Designing a minibinder for a Bacteroides head-tail connector protein

The target is a head-tail connector protein from Bacteroides, possibly a single domain of it: MSELRVVTLDELKAQMRVDFEDEDDIITLYGSAAEDAIIEGTHRTLDELKRMGYAEKNGGSQEGELFPDRLKLAILILAAHNYRNREPVASVAQNSVPYSLEVYCKPYRKLTDREV

The starting binder: SVDELMEELTEEFIEELENYPEFKENIPTIRKLLKRVLRNFRPTIVGMPPPGQELFIKRIMKRFLKLVLKKYAPDLSPEKVEKIEKEFDEFLFN

Predicted complex (target, then binder):
């Protein structure tokens, strides 16, 4: 059950507004895949992101590690979005990827990435 | 295209899964579930460079196998579970 690197199962379930346990495995799948997508999209390592997050809250200090709150929120939003779209009759509003994910991720993206 | 890649990798995964009699009666259900999971991640996959698309889909499939083992083959010994996971890992990434 330690497939999650950043978010917890409880945080995922709170974001999804789920209070039952019979979908814990699939919720973990959506969560861990969302972590992969968000972290890989920054082109940075997890350790790098944790130092950036710590520095944001501690005046630029590099002495600690704390995953950035905005990226954690992006992970939770993406996971919940994808979880909701698994239903047979998804509303039109639920079929679109939240545009705000780019806003959350862009400040952390590695500036020297040439792949575009 | 991403849709072709997802379809090809799904069928390759299912064909490999068919080698294990433990899943035989559930293959149609497992296929449908995998297709739905990948469809839910389609917007994310499309946004990736092509080499990353395949790698990301395969990572989902590896995680999906853990779910399949728990749900459709819960009585397998830990040793058999580990063997199946190793064989799929080699299939997906080698």
């Amino acid at each position: 059950m330690s497939e999650l690197r950043v978010v917890t199962l409880d945080e995922l379930k709170a974001q999804m507004r789920v209070d039952f346990e019979d979908e814990d495995d699939i919720i973990t799948l959506y969560g861990s895949a969302a972590e992969d997508a968000i972290i890989e999209g920054t082109h940075r390592t997890l350790d790098e992101l944790k130092r950036m997050g710590y520095a944001e809250k501690n005046g630029g200090s590099q002495e600690g590690e704390l995953f950035p709150d905005r990226l954690k929120l992006a992970i939770l939003i993406l996971a919940a979005h994808n979880y909701r779209n698994r239903e047979p009759v998804a509303s039109v509003a639920q079929n679109s990827v939240p545009y705000s994910l780019e806003v959350y991720c862009k400040p952390y993206r590695k500036l020297t990435d040439r792949e575009v | 295209s991403v849709d072709e890649l997802m379809e090809e990798l799904t069928e390759e995964f299912i064909e490999e899964l068919e080698n294990y009699p433990e899943f035989k009666e559930n293959i149609p259900t497992i296929r449908k579930l995998l297709k739905r999971v990948l469809r839910n991640f389609r917007p994310t996959i499309v946004g990736m460079p092509p080499p990353g698309q395949e790698l990301f889909i395969k990572r989902i499939m590896k995680r999906f196998l853990k779910l399949v083992l728990k749900k459709y083959a819960p009585d397998l010994s830990p040793e058999k579970v580990e063997k199946i996971e190793k064989e799929f890992d080699e299939f997906l990434f080698n």

All structures and binding outcomes here are computed predictions, with no experiment behind them.

Does the binder mutation R59H improve predicted binding? No, it makes it far worse. In the starting binder, our initial working design, R59 on helix 3 forms a salt bridge with target E40. The mutant cannot be placed reliably on the target. Histidine is shorter and mostly uncharged, so it probably cannot maintain that bridge.

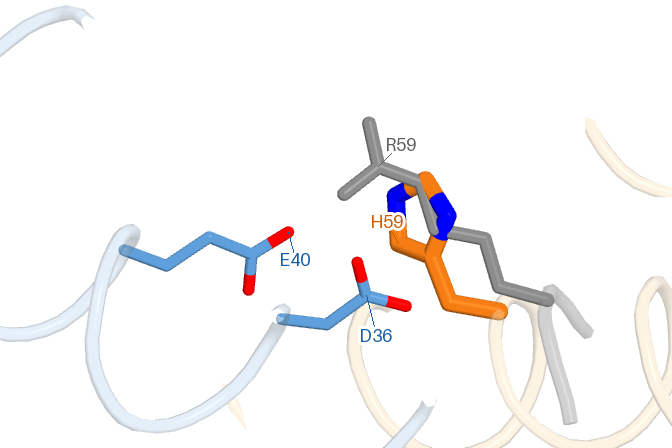
R59H near target D36 and E40, with the old side chain gray, the new one orange and target residues blue. Dashes in these pictures mark polar contacts in a single prediction; the text follows the consensus of the predictions, so the two can differ.

Would R59K+K71R compromise the binder's hold? Unlikely; the hold is predicted to tighten. K59 keeps the salt bridge to target E40 and also packs against it. Further along helix 3, R71 bridges to target D25, where K71 had no stable contact. A few contacts from binder N40 and K70 are lost. Either mutation could supply the gain, and the pair becomes the working design.

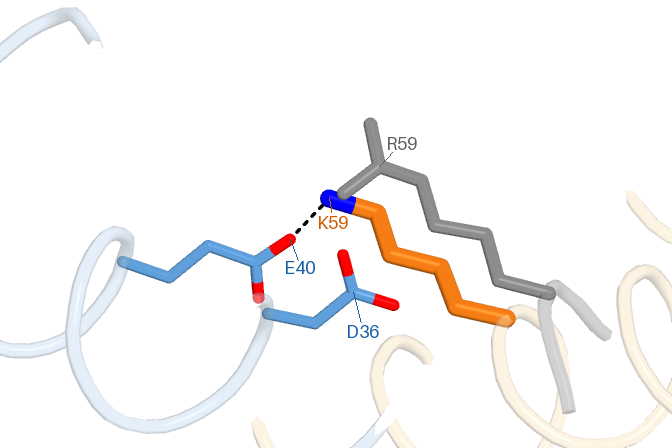
R59K beside target D36 and E40.

If N40G+F41Q+L67V were adopted, would it be worth keeping? No, predicted binding falls sharply, and no dependable pose remains. On helix 2, binder N40 hydrogen-bonds to target Y30 and the R86 backbone, while F41 packs against target Y30, A33 and N82. On helix 3, L67 rests on target D25 and I26. Removing one side chain, making another polar and shortening the third probably strips away too much of the interface.

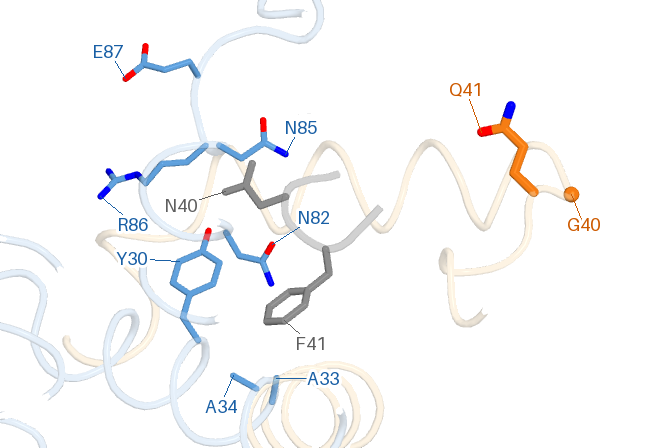
N40G and F41Q overlaid on the earlier pose, with target Y30, A33, N82 and R86.

What does K59R+R71L do to the modelled strength of the complex? It weakens it. Arginine at 59 makes the same kinds of contact with target E40 as lysine, but uncharged L71 loses the bridge to target D25. That loss is the likelier cause, though the mutations are not tested separately.

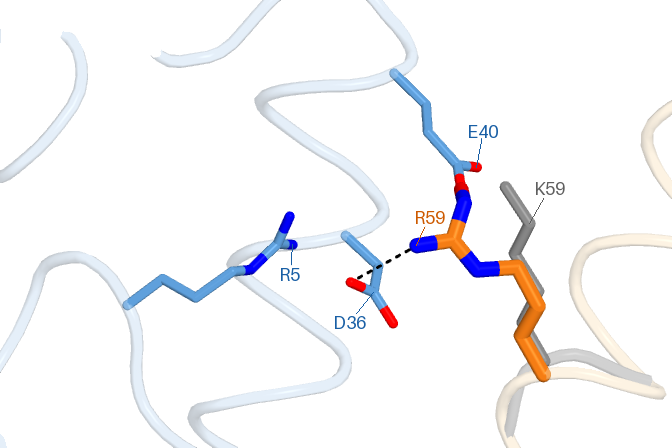
K59R with target R5, D36 and E40.

F41Y+P43G+K59V: keep or toss? Toss; predicted binding is much worse, with no trustworthy pose. Tyrosine adds a hydroxyl to the ring lying against target Y30, glycine removes the helix 2 proline that touches target N95 and S96, and valine cannot form a salt bridge with target E40. The blame cannot be divided from this mutant alone.

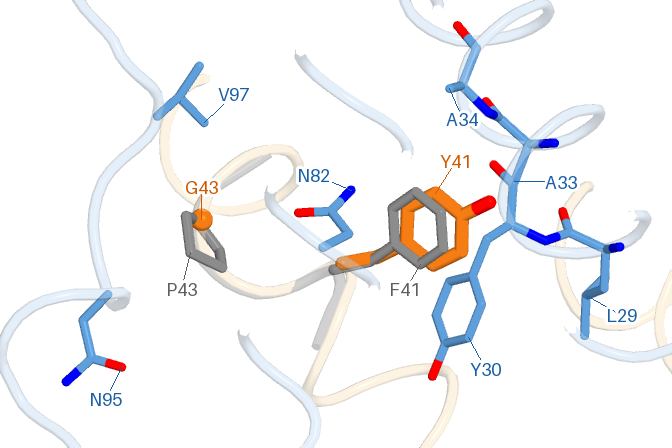
F41Y and P43G overlaid on the earlier pose, near target Y30, A33, N82 and N95.

Does R63A+R71K improve predicted binding? No, it worsens it greatly, and the binder's placement becomes uncertain. R63 on helix 3 bridges to target E3 and D36 and packs against target L29 and S32. Alanine offers neither the charge nor the reach. Lysine at 71 stays positive, but made no lasting contact in the starting binder.

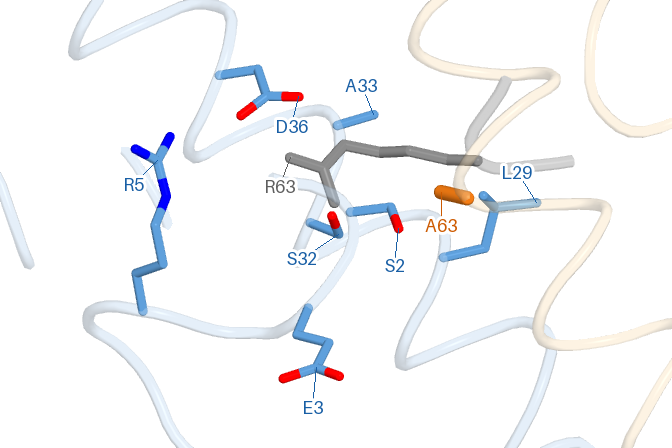
R63A among target E3, L29, S32 and D36.

Would F41Y+P43D+F56W compromise the hold? Yes, probably severely, as the model finds no convincing pose. Tyrosine again replaces F41, aspartate puts a charge where proline met target N95 and S96, and tryptophan enlarges the helix 3 ring resting on target D36 and A37. Crowding and a poorly placed charge are both plausible causes.

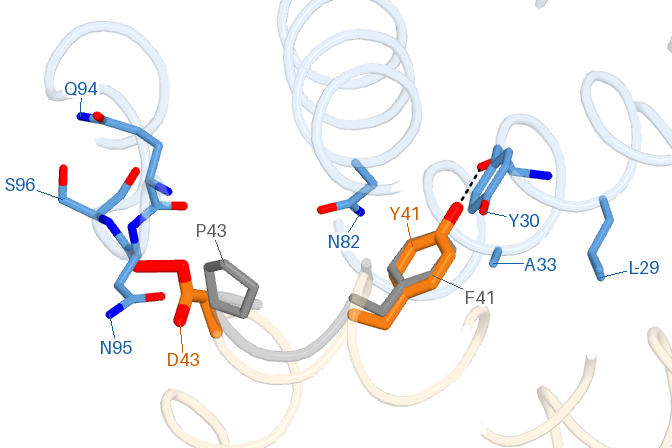
F41Y and P43D near target Y30, N82, N95 and S96.

Would K59E+I60W+R71Q be worth keeping? No, computed binding declines steeply, leaving no reliable pose. Glutamate at 59 would face the like charge of target E40, and glutamine at 71 gives up the salt bridge to target D25. Binder I60 only grazes target L29 and A33, but there may be no room for tryptophan.

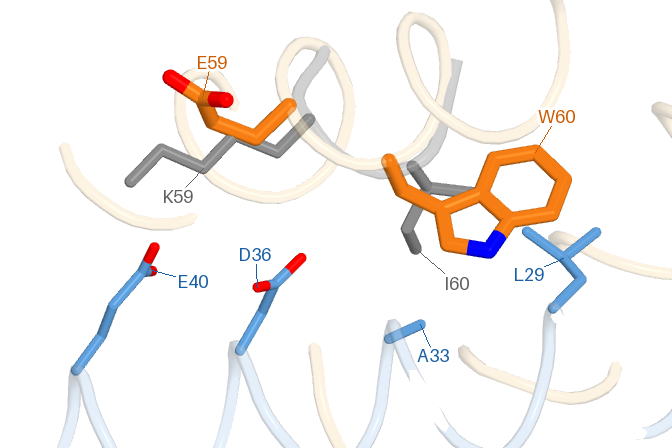
I60W and K59E overlaid on the earlier pose, with target L29, A33, D36 and E40.

What does L33S+R36H+R63Q do to the complex? It is predicted to weaken it greatly, and the pose is unresolved. On helix 2, binder L33 only brushes target I26, and R36 sits near the like-charged target R86. Losing the R63 salt bridges looks more costly, although serine at 33 might also unsettle the binder's fold.

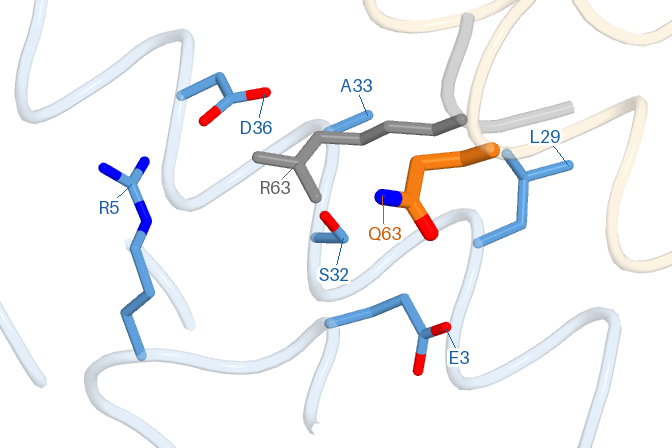
R63Q facing target E3, L29, S32 and D36.

R63A alone: keep or toss? Toss; predicted binding worsens, again without a dependable pose. This isolates the value of R63, whose charge pairs with target E3 and D36 while its long stem covers target L29 and S32. Those contacts appear to outweigh any repulsion from target R5 nearby.

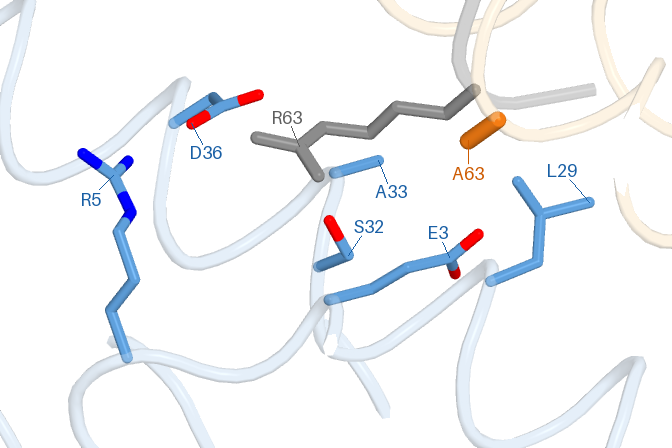
R63A with target E3, R5, L29, S32 and D36.

Does F56S improve predicted binding? No, it makes it worse. F56 lies against target D36 and A37, whereas serine makes no consistent contact. A small polar side chain probably leaves this patch uncovered.

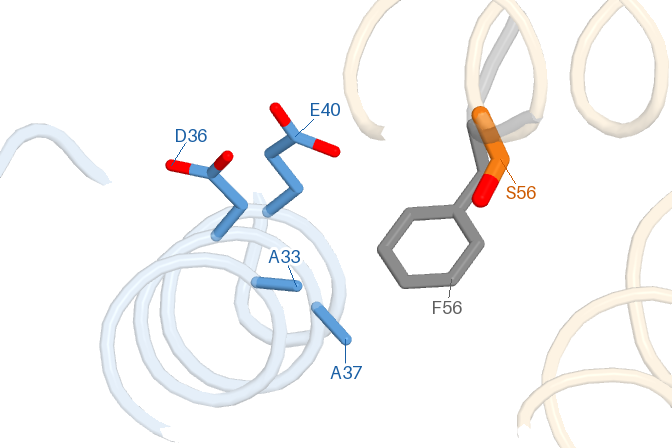
F56S opposite target A33, D36, A37 and E40.

Would K59F compromise the hold? Yes, it is expected to loosen. Phenylalanine gives up the salt bridge and packing with target E40 and merely skims target D36. Nonpolar bulk seems a poor substitute for positive charge beside these acids.

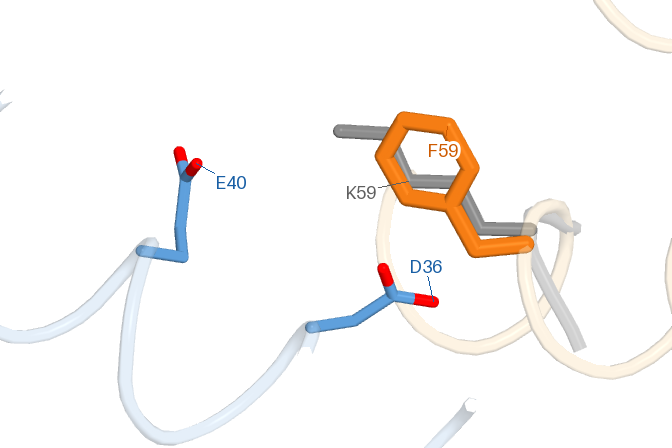
K59F next to target D36 and E40.

If P43G were adopted alone, would it be worth keeping? Yes, predicted binding improves. Proline's packing against target N95 and S96 gives way to a backbone-to-backbone hydrogen bond with N95, and binder N40 regains its bond to the target N85 backbone. Glycine is flexible and has the backbone NH that proline lacks, which may allow this fit. It joins the working design, despite having appeared in a much poorer triple mutant.

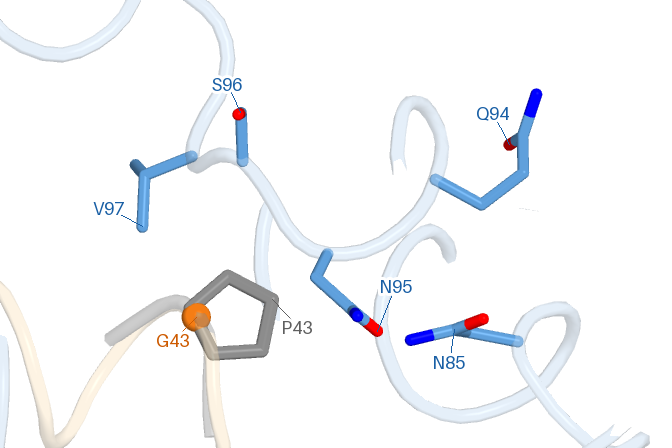
P43G near target N85, N95 and S96.

What does F64A+K66E+R71T, all on helix 3, do to the complex? The model says it weakens it. Position 64 touches target L29 only lightly either way. E66 meets target S2, where K66 lay against E3, and T71 loses the bridge to target D25. Binder K70 picks up D25, but R63 loses its bridge to target E3 and V37 its packing on target L29. Less positive charge facing an acidic surface may explain the decline.

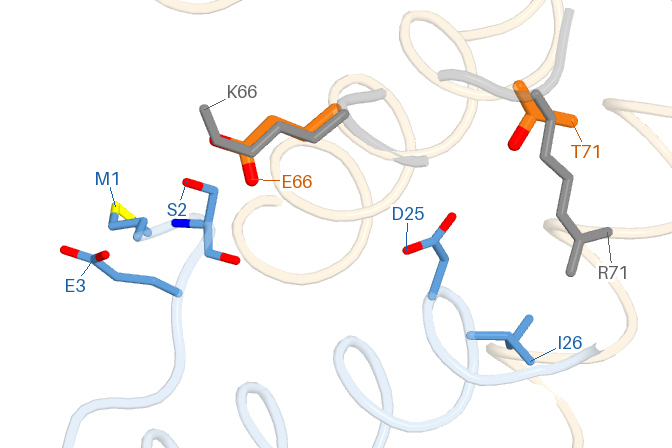
K66E and R71T with target S2, E3 and D25.

R42M+F56H: keep or toss? Toss; predicted binding worsens. Position 42 on helix 2 just grazes target N95 in both versions. H56 packs against target D36 and A37, where F56 now touches A33 and A37. The contacts give no clear explanation, though histidine's polarity may suit this patch less well.

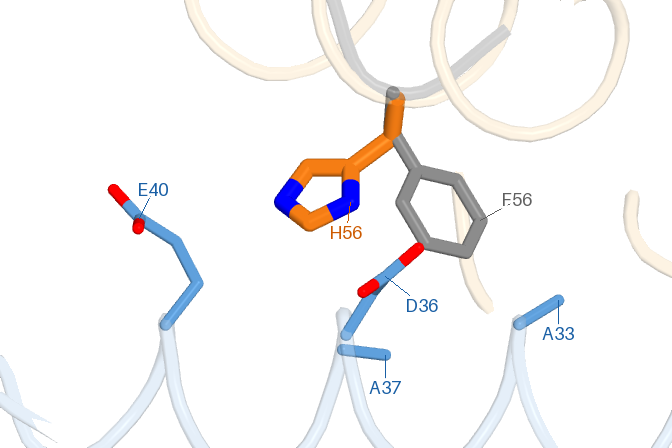
F56H beside target A33, D36 and A37.

Does R36E+K66H+L67K improve predicted binding? No, it is far worse, with no credible pose. Binder R36 has only glancing contact with target Y30 and R86, and K66 lies against target E3. L67K puts a charge where leucine packs against target D25 and the nonpolar I26. That is a reasonable suspect, but it is not isolated.

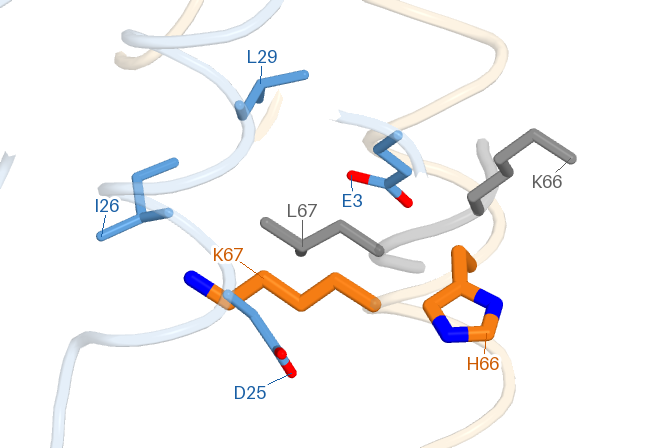
L67K and K66H near target E3, D25, I26 and L29.

Would R36K compromise the hold? Unlikely; the predicted hold stays about the same. Arginine's faint contacts with target Y30 and R86 disappear at no evident cost, suggesting that they contribute little. The working design keeps R36.

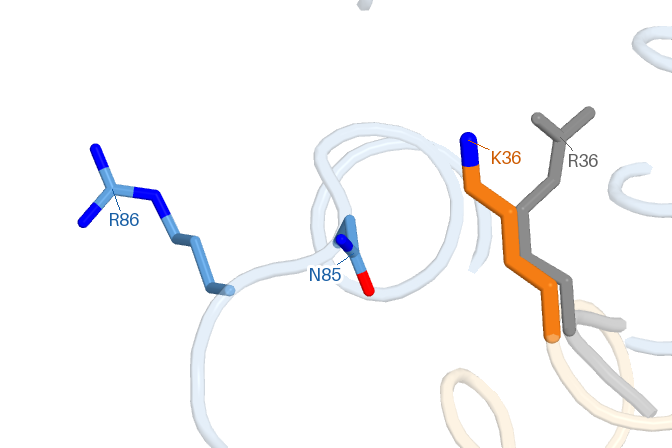
R36K beside target N85 and R86.

If F56L were adopted, would it be worth keeping? Yes, computed binding improves, and it enters the working design. Leucine packs against target D36 and A37 in place of A33 and A37. Binder K59 gains packing on target D36, while N40 loses a bond to the target N82 backbone. Taken with the serine result, this suggests that the site needs nonpolar bulk but not a ring.

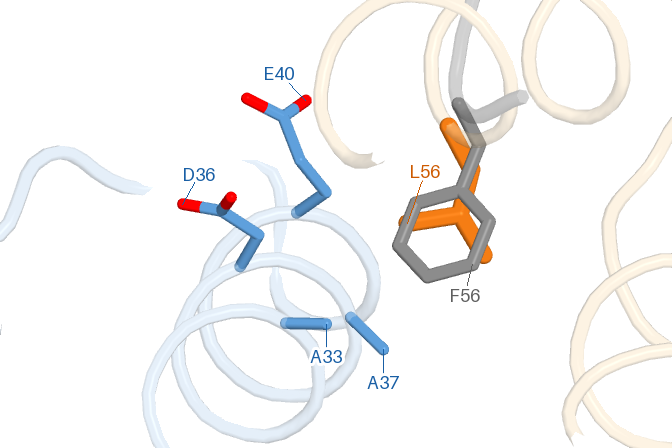
F56L against target A33, D36 and A37.

What does M48F+K66V+F91L do to the complex? It is predicted to strengthen it, so all three are carried forward. In a binder loop, M48 hardly reaches target E40 and G41, whereas F48 packs against both and against A37. Binder V37 also gains contact with target Y30. V66 still rests on target E3, and position 91 on helix 4 has no stable target contact before or after. The new ring is the likeliest contributor, though it is not tested alone.

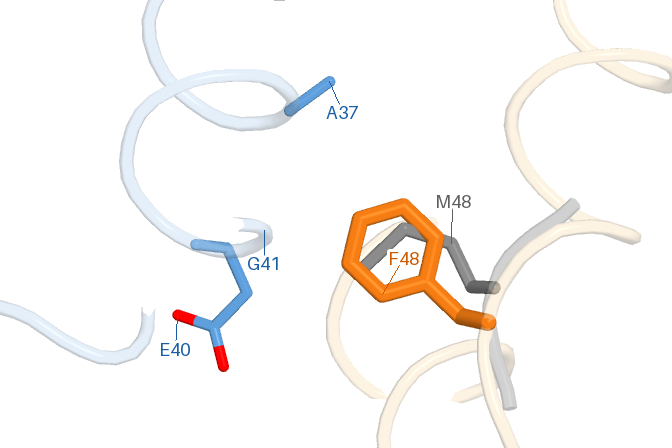
M48F with target A37, E40 and G41.

The best design overall carries P43G+M48F+F56L+R59K+K66V+K71R+F91L, and its predicted binding is far better than the start's, with a confidently modelled interface: SVDELMEELTEEFIEELENYPEFKENIPTIRKLLKRVLRNFRGTIVGFPPPGQELLIKKIMKRFLVLVLKRYAPDLSPEKVEKIEKEFDELLFN

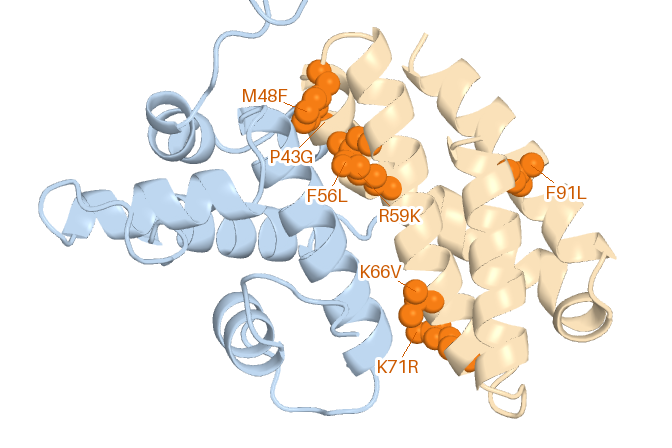
The final complex, with the target pale blue, the binder pale orange and side chains that differ from the start shown as orange spheres.

The predictions favor a binder that covers the target helix from D25 to G41 with nonpolar side chains and meets its acids with long positive ones. Binder K59 pairs with target E40, R63 with D36, R71 with D25 and K70 with E3. Nonpolar cover comes from binder V37, F41, F64 and L67 over target I26, L29, Y30 and A33, and from F48 and L56 around target A37. Polar contacts complete the fit, with binder N40 bonding to target Y30 and the N85 backbone, T44 bonding to target N82, and glycine preferred to proline at 43.

The clearest things to avoid are losing the positive charge at binder positions 59 or 63 and placing a small polar residue at 56. Changes to N40, F41 and L67, and uncharged residues at 71, also fare poorly in the predictions, but are seen only in combinations, so those warnings are less certain.